# Varying a nanobody against a GCN5-related N-acetyltransferase

The starting design is a 119-residue nanobody that lays its CDR3 loop along a strand of its target and across a neighboring helix. That target is a GCN5-related N-acetyltransferase from Acidobacteriota. Every structure here is predicted and every binding outcome inferred from those predictions, with nothing measured.

Target sequence: MWRDMGRPASVLEAVNDAARVYFTAALPSGGYVGWLAEADGKIVGGGGVVISEWPGNPGSTLAKRAMILNMFVEPEYRRRGIARALMVAMIDWCKAQGFPSVGLHASDEGRPLYESLGFGPTNEMRLTL

Starting binder: QVQLQESGGGLVQAGGSLRLSCAASGYLSRNNVMAWYRQAPGKEREFVAAITSGGGADYADSVKGRFTISRDNAKNTVYLQMNSLKPEDTAVYYCAAFTWRDHRVRFYWGQGTQVTVSS

A model of the two together, with the target as the first chain:
Amino acid sequence: MWRDMGRPASVLEAVNDAARVYFTAALPSGGYVGWLAEADGKIVGGGGVVISEWPGNPGSTLAKRAMILNMFVEPEYRRRGIARALMVAMIDWCKAQGFPSVGLHASDEGRPLYESLGFGPTNEMRLTL
Amino acid sequence: QVQLQESGGGLVQAGGSLRLSCAASGYLSRNNVMAWYRQAPGKEREFVAAITSGGGADYADSVKGRFTISRDNAKNTVYLQMNSLKPEDTAVYYCAAFTWRDHRVRFYWGQGTQVTVSS
């Protein structure tokens, strides 16, 4: 799952960061909010939302973008609904915060889940430098 | 902790119907989803259907139009009505529930109930 997010360094850090993602959510910055998934009395996965502001920050929630990142589920817990549960929780939180949309970068493996939750492609284009 | 108990599995001929139930004991926070997953012999566990506390339902493509998920919030019970059953629906069906509060998602599974569809 994490390797399908397309960023090797972020994937490696996400694997090690599930508990830190929760701890980071307590920081006052508000630029990253983490979720932890618990099953069988232990942490088995996580994810987070990055909130970006447009340059010049007009002070409106409409000027902010929410992106889901760092999805991770322990291998032995995969295909049991934990990734869906994390996604539902994060989407619900984004709605409650007033975001009109939330984005992500879909891996091929994750795409069926995201499409089932209503995600679709956009017109974003990327030039590799 | 939350415990999930499935019932209603069994043997049925192709074209028949079964209704699965899953009762949750213990506390589920207001933000919750109940769901069904299944695992056929030699295959990976797969999503079947999910329903929110508000009644929004979602289905795997392979069961749309044949299966209906519903819930009784007062009893914390989810149901799966399975119609027009096919041999490929043969699997262990697992009830699942997840809740979220304070940036924490808690996930629970039942022990499963066998559904066998004979041709």

Numbering runs sequentially along each chain and follows no antibody scheme. In the binder's CDR3, H103, V105 and F107 form backbone hydrogen bonds with target strand residues L36 and E38, while R104 and R106 pair with E38's charge. Binder F98 and W100 rest on the helix.

Outside CDR3, binder D58 and F47 meet target R84, and framework residues Y37, E44, R45 and W109 cover the target loop from R79 to G81. Each design below is made from the best so far, the incumbent, and compared with it.

## H103F

By the model's reckoning, the H103F variant is a weaker binder than the starting design. In CDR3, histidine lies against target V33, W35 and W93 while its backbone bonds to L36. Phenylalanine keeps a flat ring but is larger and has no polar nitrogens, which may suit this spot poorly. The variant has no reliable pose to confirm that, and the start remains the incumbent.

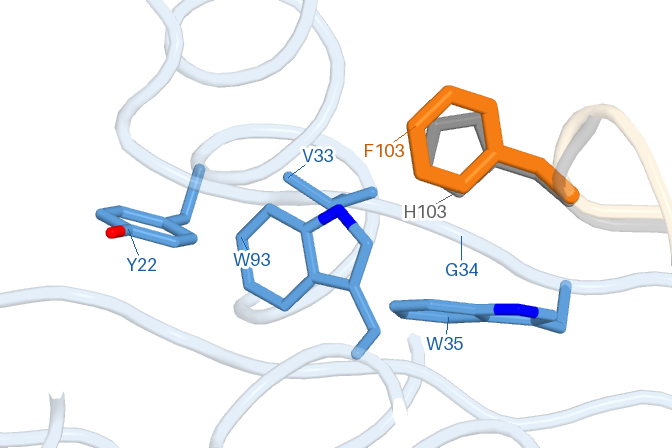
H103F, with the old side chain in gray, the new one in orange, and target Y22, V33, G34, W35 and W93 in blue. Only one of the repeated predictions is pictured each time, with dashes for its possible hydrogen bonds; only those that persist from model to model count as bonds in the text.

## D58Y

In the predictions, D58Y appears to compromise binding severely. The CDR2 aspartate forms a salt bridge with R84 on the target helix. Tyrosine replaces that compact negative charge with a bulky neutral ring, and the binder's placement becomes uncertain. Losing the charge pair is a likely cause, and D58 stays.

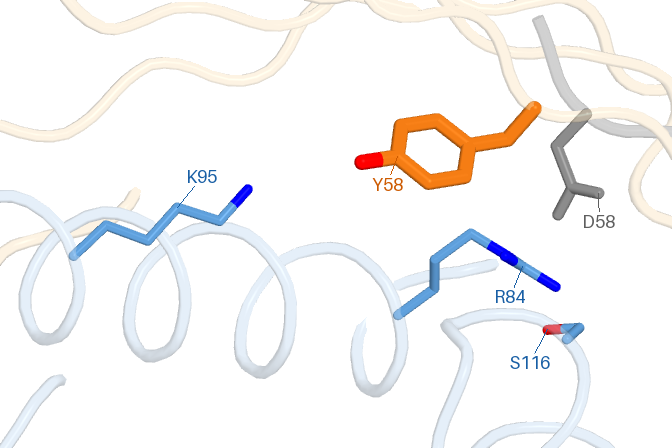
D58Y beside target R84, K95 and S116.

## W100Y

With W100Y, the binder is predicted to outperform the incumbent by a wide margin. Both the old and new CDR3 rings lie against target V88, A89 and D92 and hydrogen-bond to D92, so the contacts alone do not explain the gain. Perhaps the smaller tyrosine fits the helix more comfortably while presenting its hydroxyl to the carboxylate. This design becomes the incumbent.

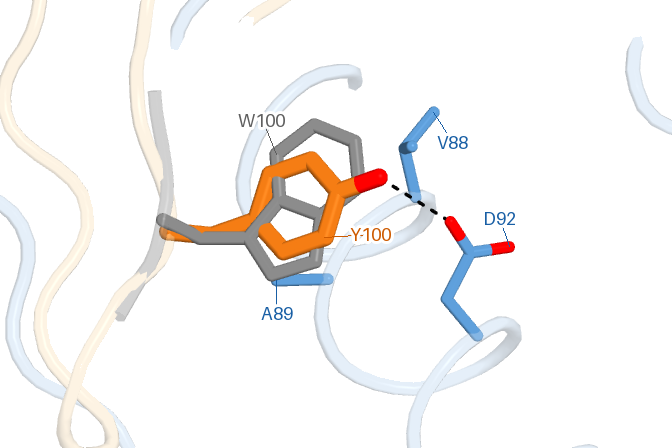
W100Y with target V88, A89 and D92.

## R106A

In this binder, R106A sharply reduces predicted binding. The CDR3 arginine leans on target E38 and forms a salt bridge with it, whereas the short, neutral alanine hardly reaches it. Binder R104 also pairs with E38 in the starting design, but apparently cannot make up for the loss. The incumbent keeps R106.

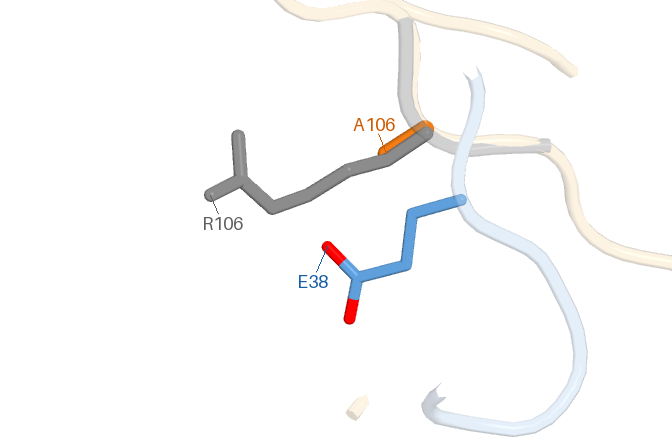
R106A next to target E38.

## Y100F

Following Y100F, the nanobody is expected to bind the target far more weakly. The mutation removes only the hydroxyl that hydrogen-bonds to target D92. The remaining ring could in principle still cover V88 and A89, yet no dependable pose emerges. This suggests that the polar link, which tryptophan also supplies, matters a great deal. Y100 is retained.

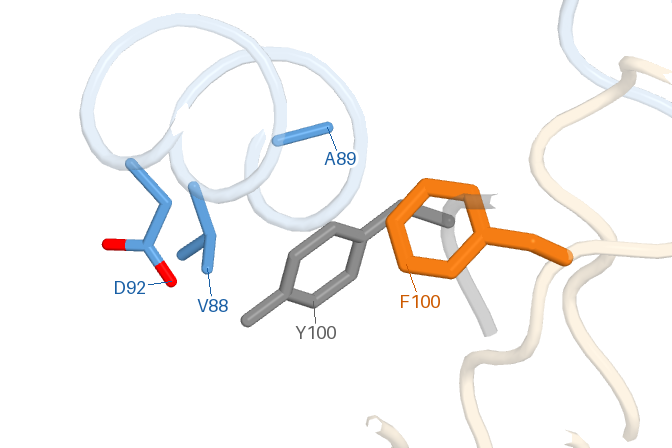
Y100F laid onto the earlier design's pose, with target V88, A89 and D92.

## R106H

In simulations of the complex, the R106H variant is predicted to bind much less favorably than the incumbent. Histidine is shorter than arginine and mostly uncharged at neutral pH, so it is probably a poor substitute in the salt bridge to target E38. The model cannot place this variant with confidence, and it is set aside.

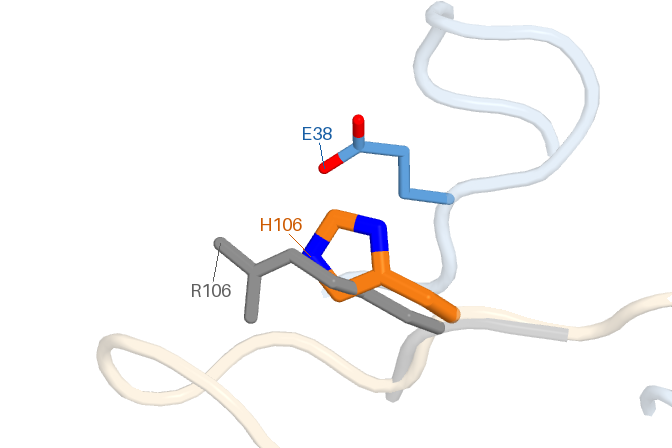
R106H overlaid on the earlier design's pose, near target E38.

## F98I

The model rates the F98I variant a much weaker binder than the incumbent. Near the start of CDR3, phenylalanine covers A85 and V88 on the target helix, while the isoleucine variant has no trustworthy pose. Both side chains are hydrophobic, so the reach and flat shape of the ring seem to count on this patch. F98 stays.

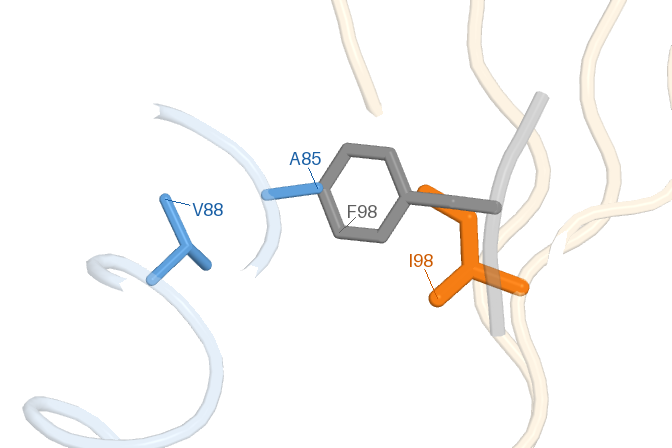
F98I with target A85 and V88.

## Y100N

Going by the prediction, Y100N appears to compromise binding badly. Asparagine still touches target A89 and finds a hydrogen bond to W35, but gives up tyrosine's contacts with V88 and D92. Elsewhere, binder F98 loses touch with target V88, and binder R104 with target L36.

A polar group alone does not seem sufficient at position 100. Taken with Y100F, this points to a need for both a ring and a donor that reaches D92. The incumbent is unchanged.

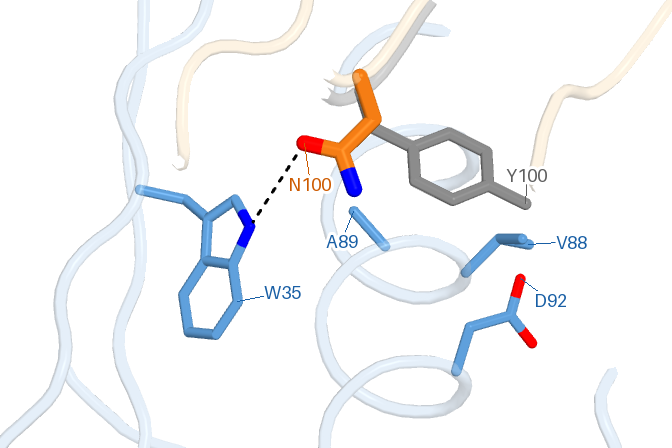
Y100N among target W35, V88, A89 and D92.

## H103T

With H103T, the modelled binder falls far short of the incumbent. Threonine preserves the backbone pairing with target L36 and the contact with W35, and it touches G34 and hydrogen-bonds to that residue's backbone. However, it no longer reaches target V33 or W93.

Since phenylalanine also fares worse here, histidine's particular mix of ring shape and polarity may be what suits the site. H103 is kept.

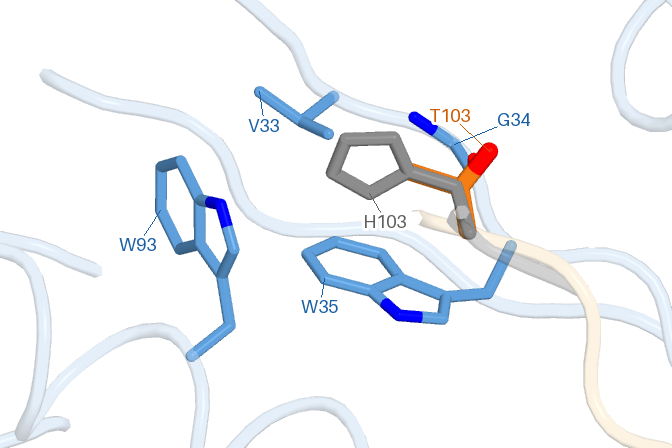
H103T with target V33, G34, W35 and W93.

## R106E

In this nanobody, R106E greatly reduces computed binding. Where arginine offers target E38 an opposite charge, glutamate would bring a like one. Repulsion on top of a lost salt bridge is a plausible explanation, though the pose is too uncertain to show it. The mutation is dropped.

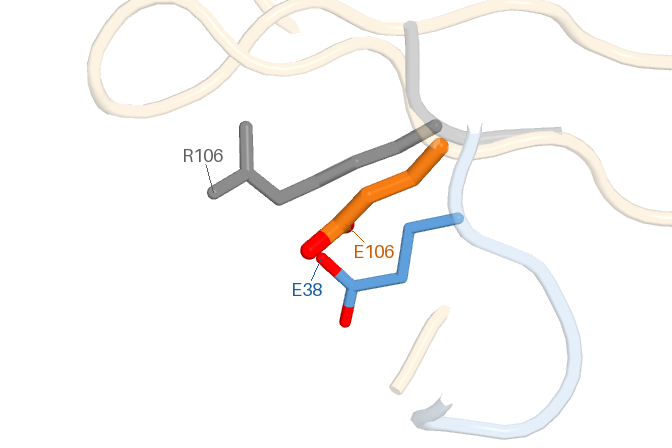
R106E placed on the earlier design's pose, beside target E38.

## A57P

After A57P, the binder is predicted to hold the target more strongly. Neither alanine nor proline makes a lasting target contact from this CDR2 position, so the contacts offer no explanation. Proline restricts the backbone and might steady the adjacent D58, which pairs with target R84. A57P joins W100Y in the incumbent.

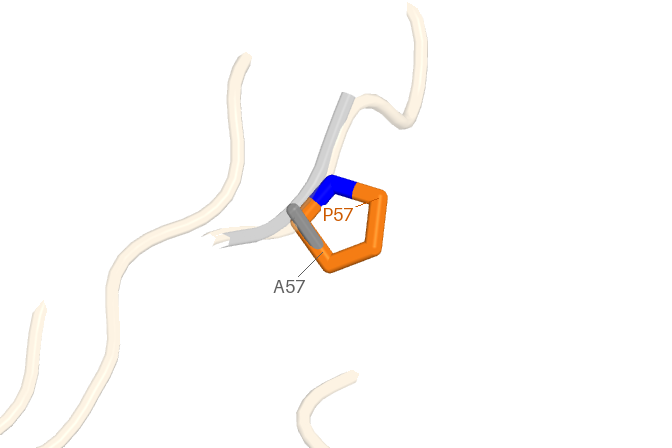
A57P, with no target residue close enough to be drawn.

## F107E

In the modelled complex, the F107E variant is predicted to bind more favorably than the incumbent. The CDR3 phenylalanine nestles against target R80, G81, I82 and A85 and shares a backbone hydrogen bond with E38. Glutamate trades this arrangement for contact with A39 and a salt bridge to R80.

The surrounding interface shifts too. Binder V33 now meets target V88, binder D58 hydrogen-bonds to target S116, and binder F98 gains target G81 while leaving V88. Binder Y37 no longer packs against target G81, nor binder H103 against target V33.

An acid seems to suit this arginine-rich target loop, although the gain may also reflect the wider adjustment. The incumbent is now W100Y+A57P+F107E.

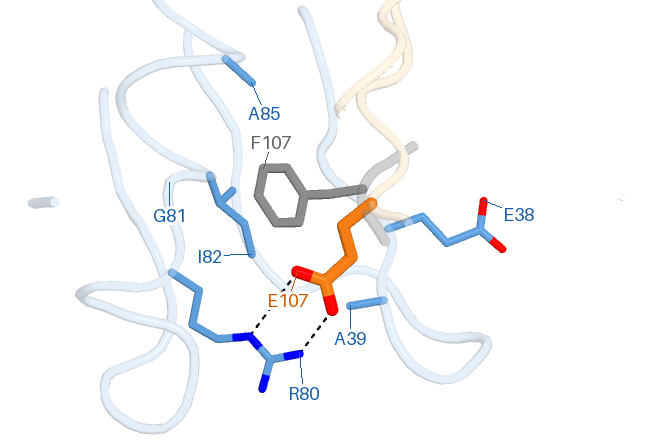
F107E with target E38, A39, R80, G81, I82 and A85.

## V33I

By the model's estimate, the V33I variant is about as good a binder as the incumbent. The binder's CDR1 valine touches target V88, and the longer isoleucine reaches A85 as well. There seems to be room for the extra carbon but no clear benefit from it, so valine stays.

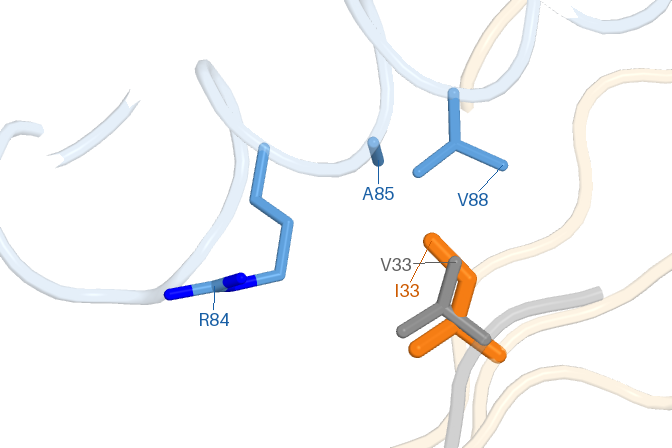
Binder mutation V33I near target R84, A85 and V88.

## R106N

As computed, R106N appears to undermine binding heavily. The incumbent's arginine still forms its salt bridge with target E38, while the asparagine variant yields no convincing pose. Asparagine is polar but short and neutral. Like alanine, histidine and glutamate, it lacks a long, positively charged side chain, which is probably what this position needs. R106 remains.

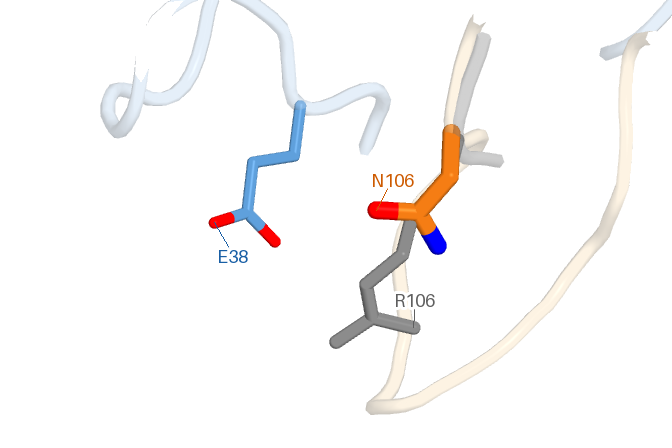
R106N superimposed on the earlier design's pose, with target E38.

## S29F

With S29F, the binder is predicted to perform much like the incumbent. Neither the small, polar serine nor the large, hydrophobic phenylalanine makes a consistent target contact from this CDR1 position, which fits the neutral result. The mutation is not carried forward.

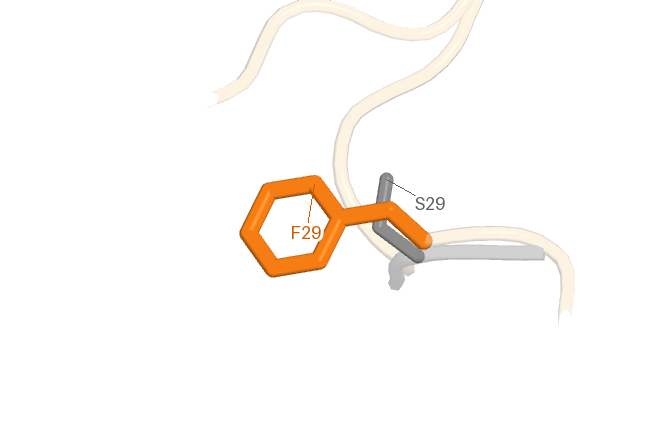
S29F, with the old binder laid onto the new pose and no target residue near enough to draw.

## The best design: W100Y+A57P+F107E

The best design of the series carries W100Y+A57P+F107E. It is predicted to bind far better than the start, and its interface is modelled with confidence.

Final binder: QVQLQESGGGLVQAGGSLRLSCAASGYLSRNNVMAWYRQAPGKEREFVAAITSGGGPDYADSVKGRFTISRDNAKNTVYLQMNSLKPEDTAVYYCAAFTYRDHRVREYWGQGTQVTVSS

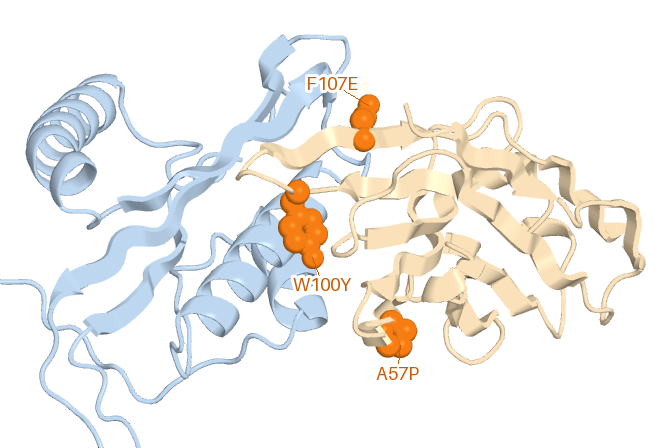
The whole final complex, with the target in pale blue, the binder in pale orange, and the side chains changed by W100Y+A57P+F107E as orange spheres.

## What this target wants from a binder

Along the target strand, the predictions favor a CDR3 that pairs its backbone with L36 and E38, as binder H103 and V105 do. Histidine is preferred at 103 over phenylalanine or threonine. On the helix, they favor aromatic rings: binder F98 over target A85, and binder Y100 over V88 and A89, with its hydroxyl reaching D92.

Around that core, the predictions favor complementary charges: binder R106 with target E38, binder D58 with target R84, and binder E107 with target R80. Proline is preferred at binder position 57, presumably for an indirect reason, while positions 29 and 33 tolerate the mutations tried without gaining from them.

The changes to avoid, by these predictions, are removing or reversing the charge at binder position 106, swapping the acid at 58 for a bulky neutral ring, giving up the ring at 98, and losing either the ring or the hydrogen-bond donor at 100.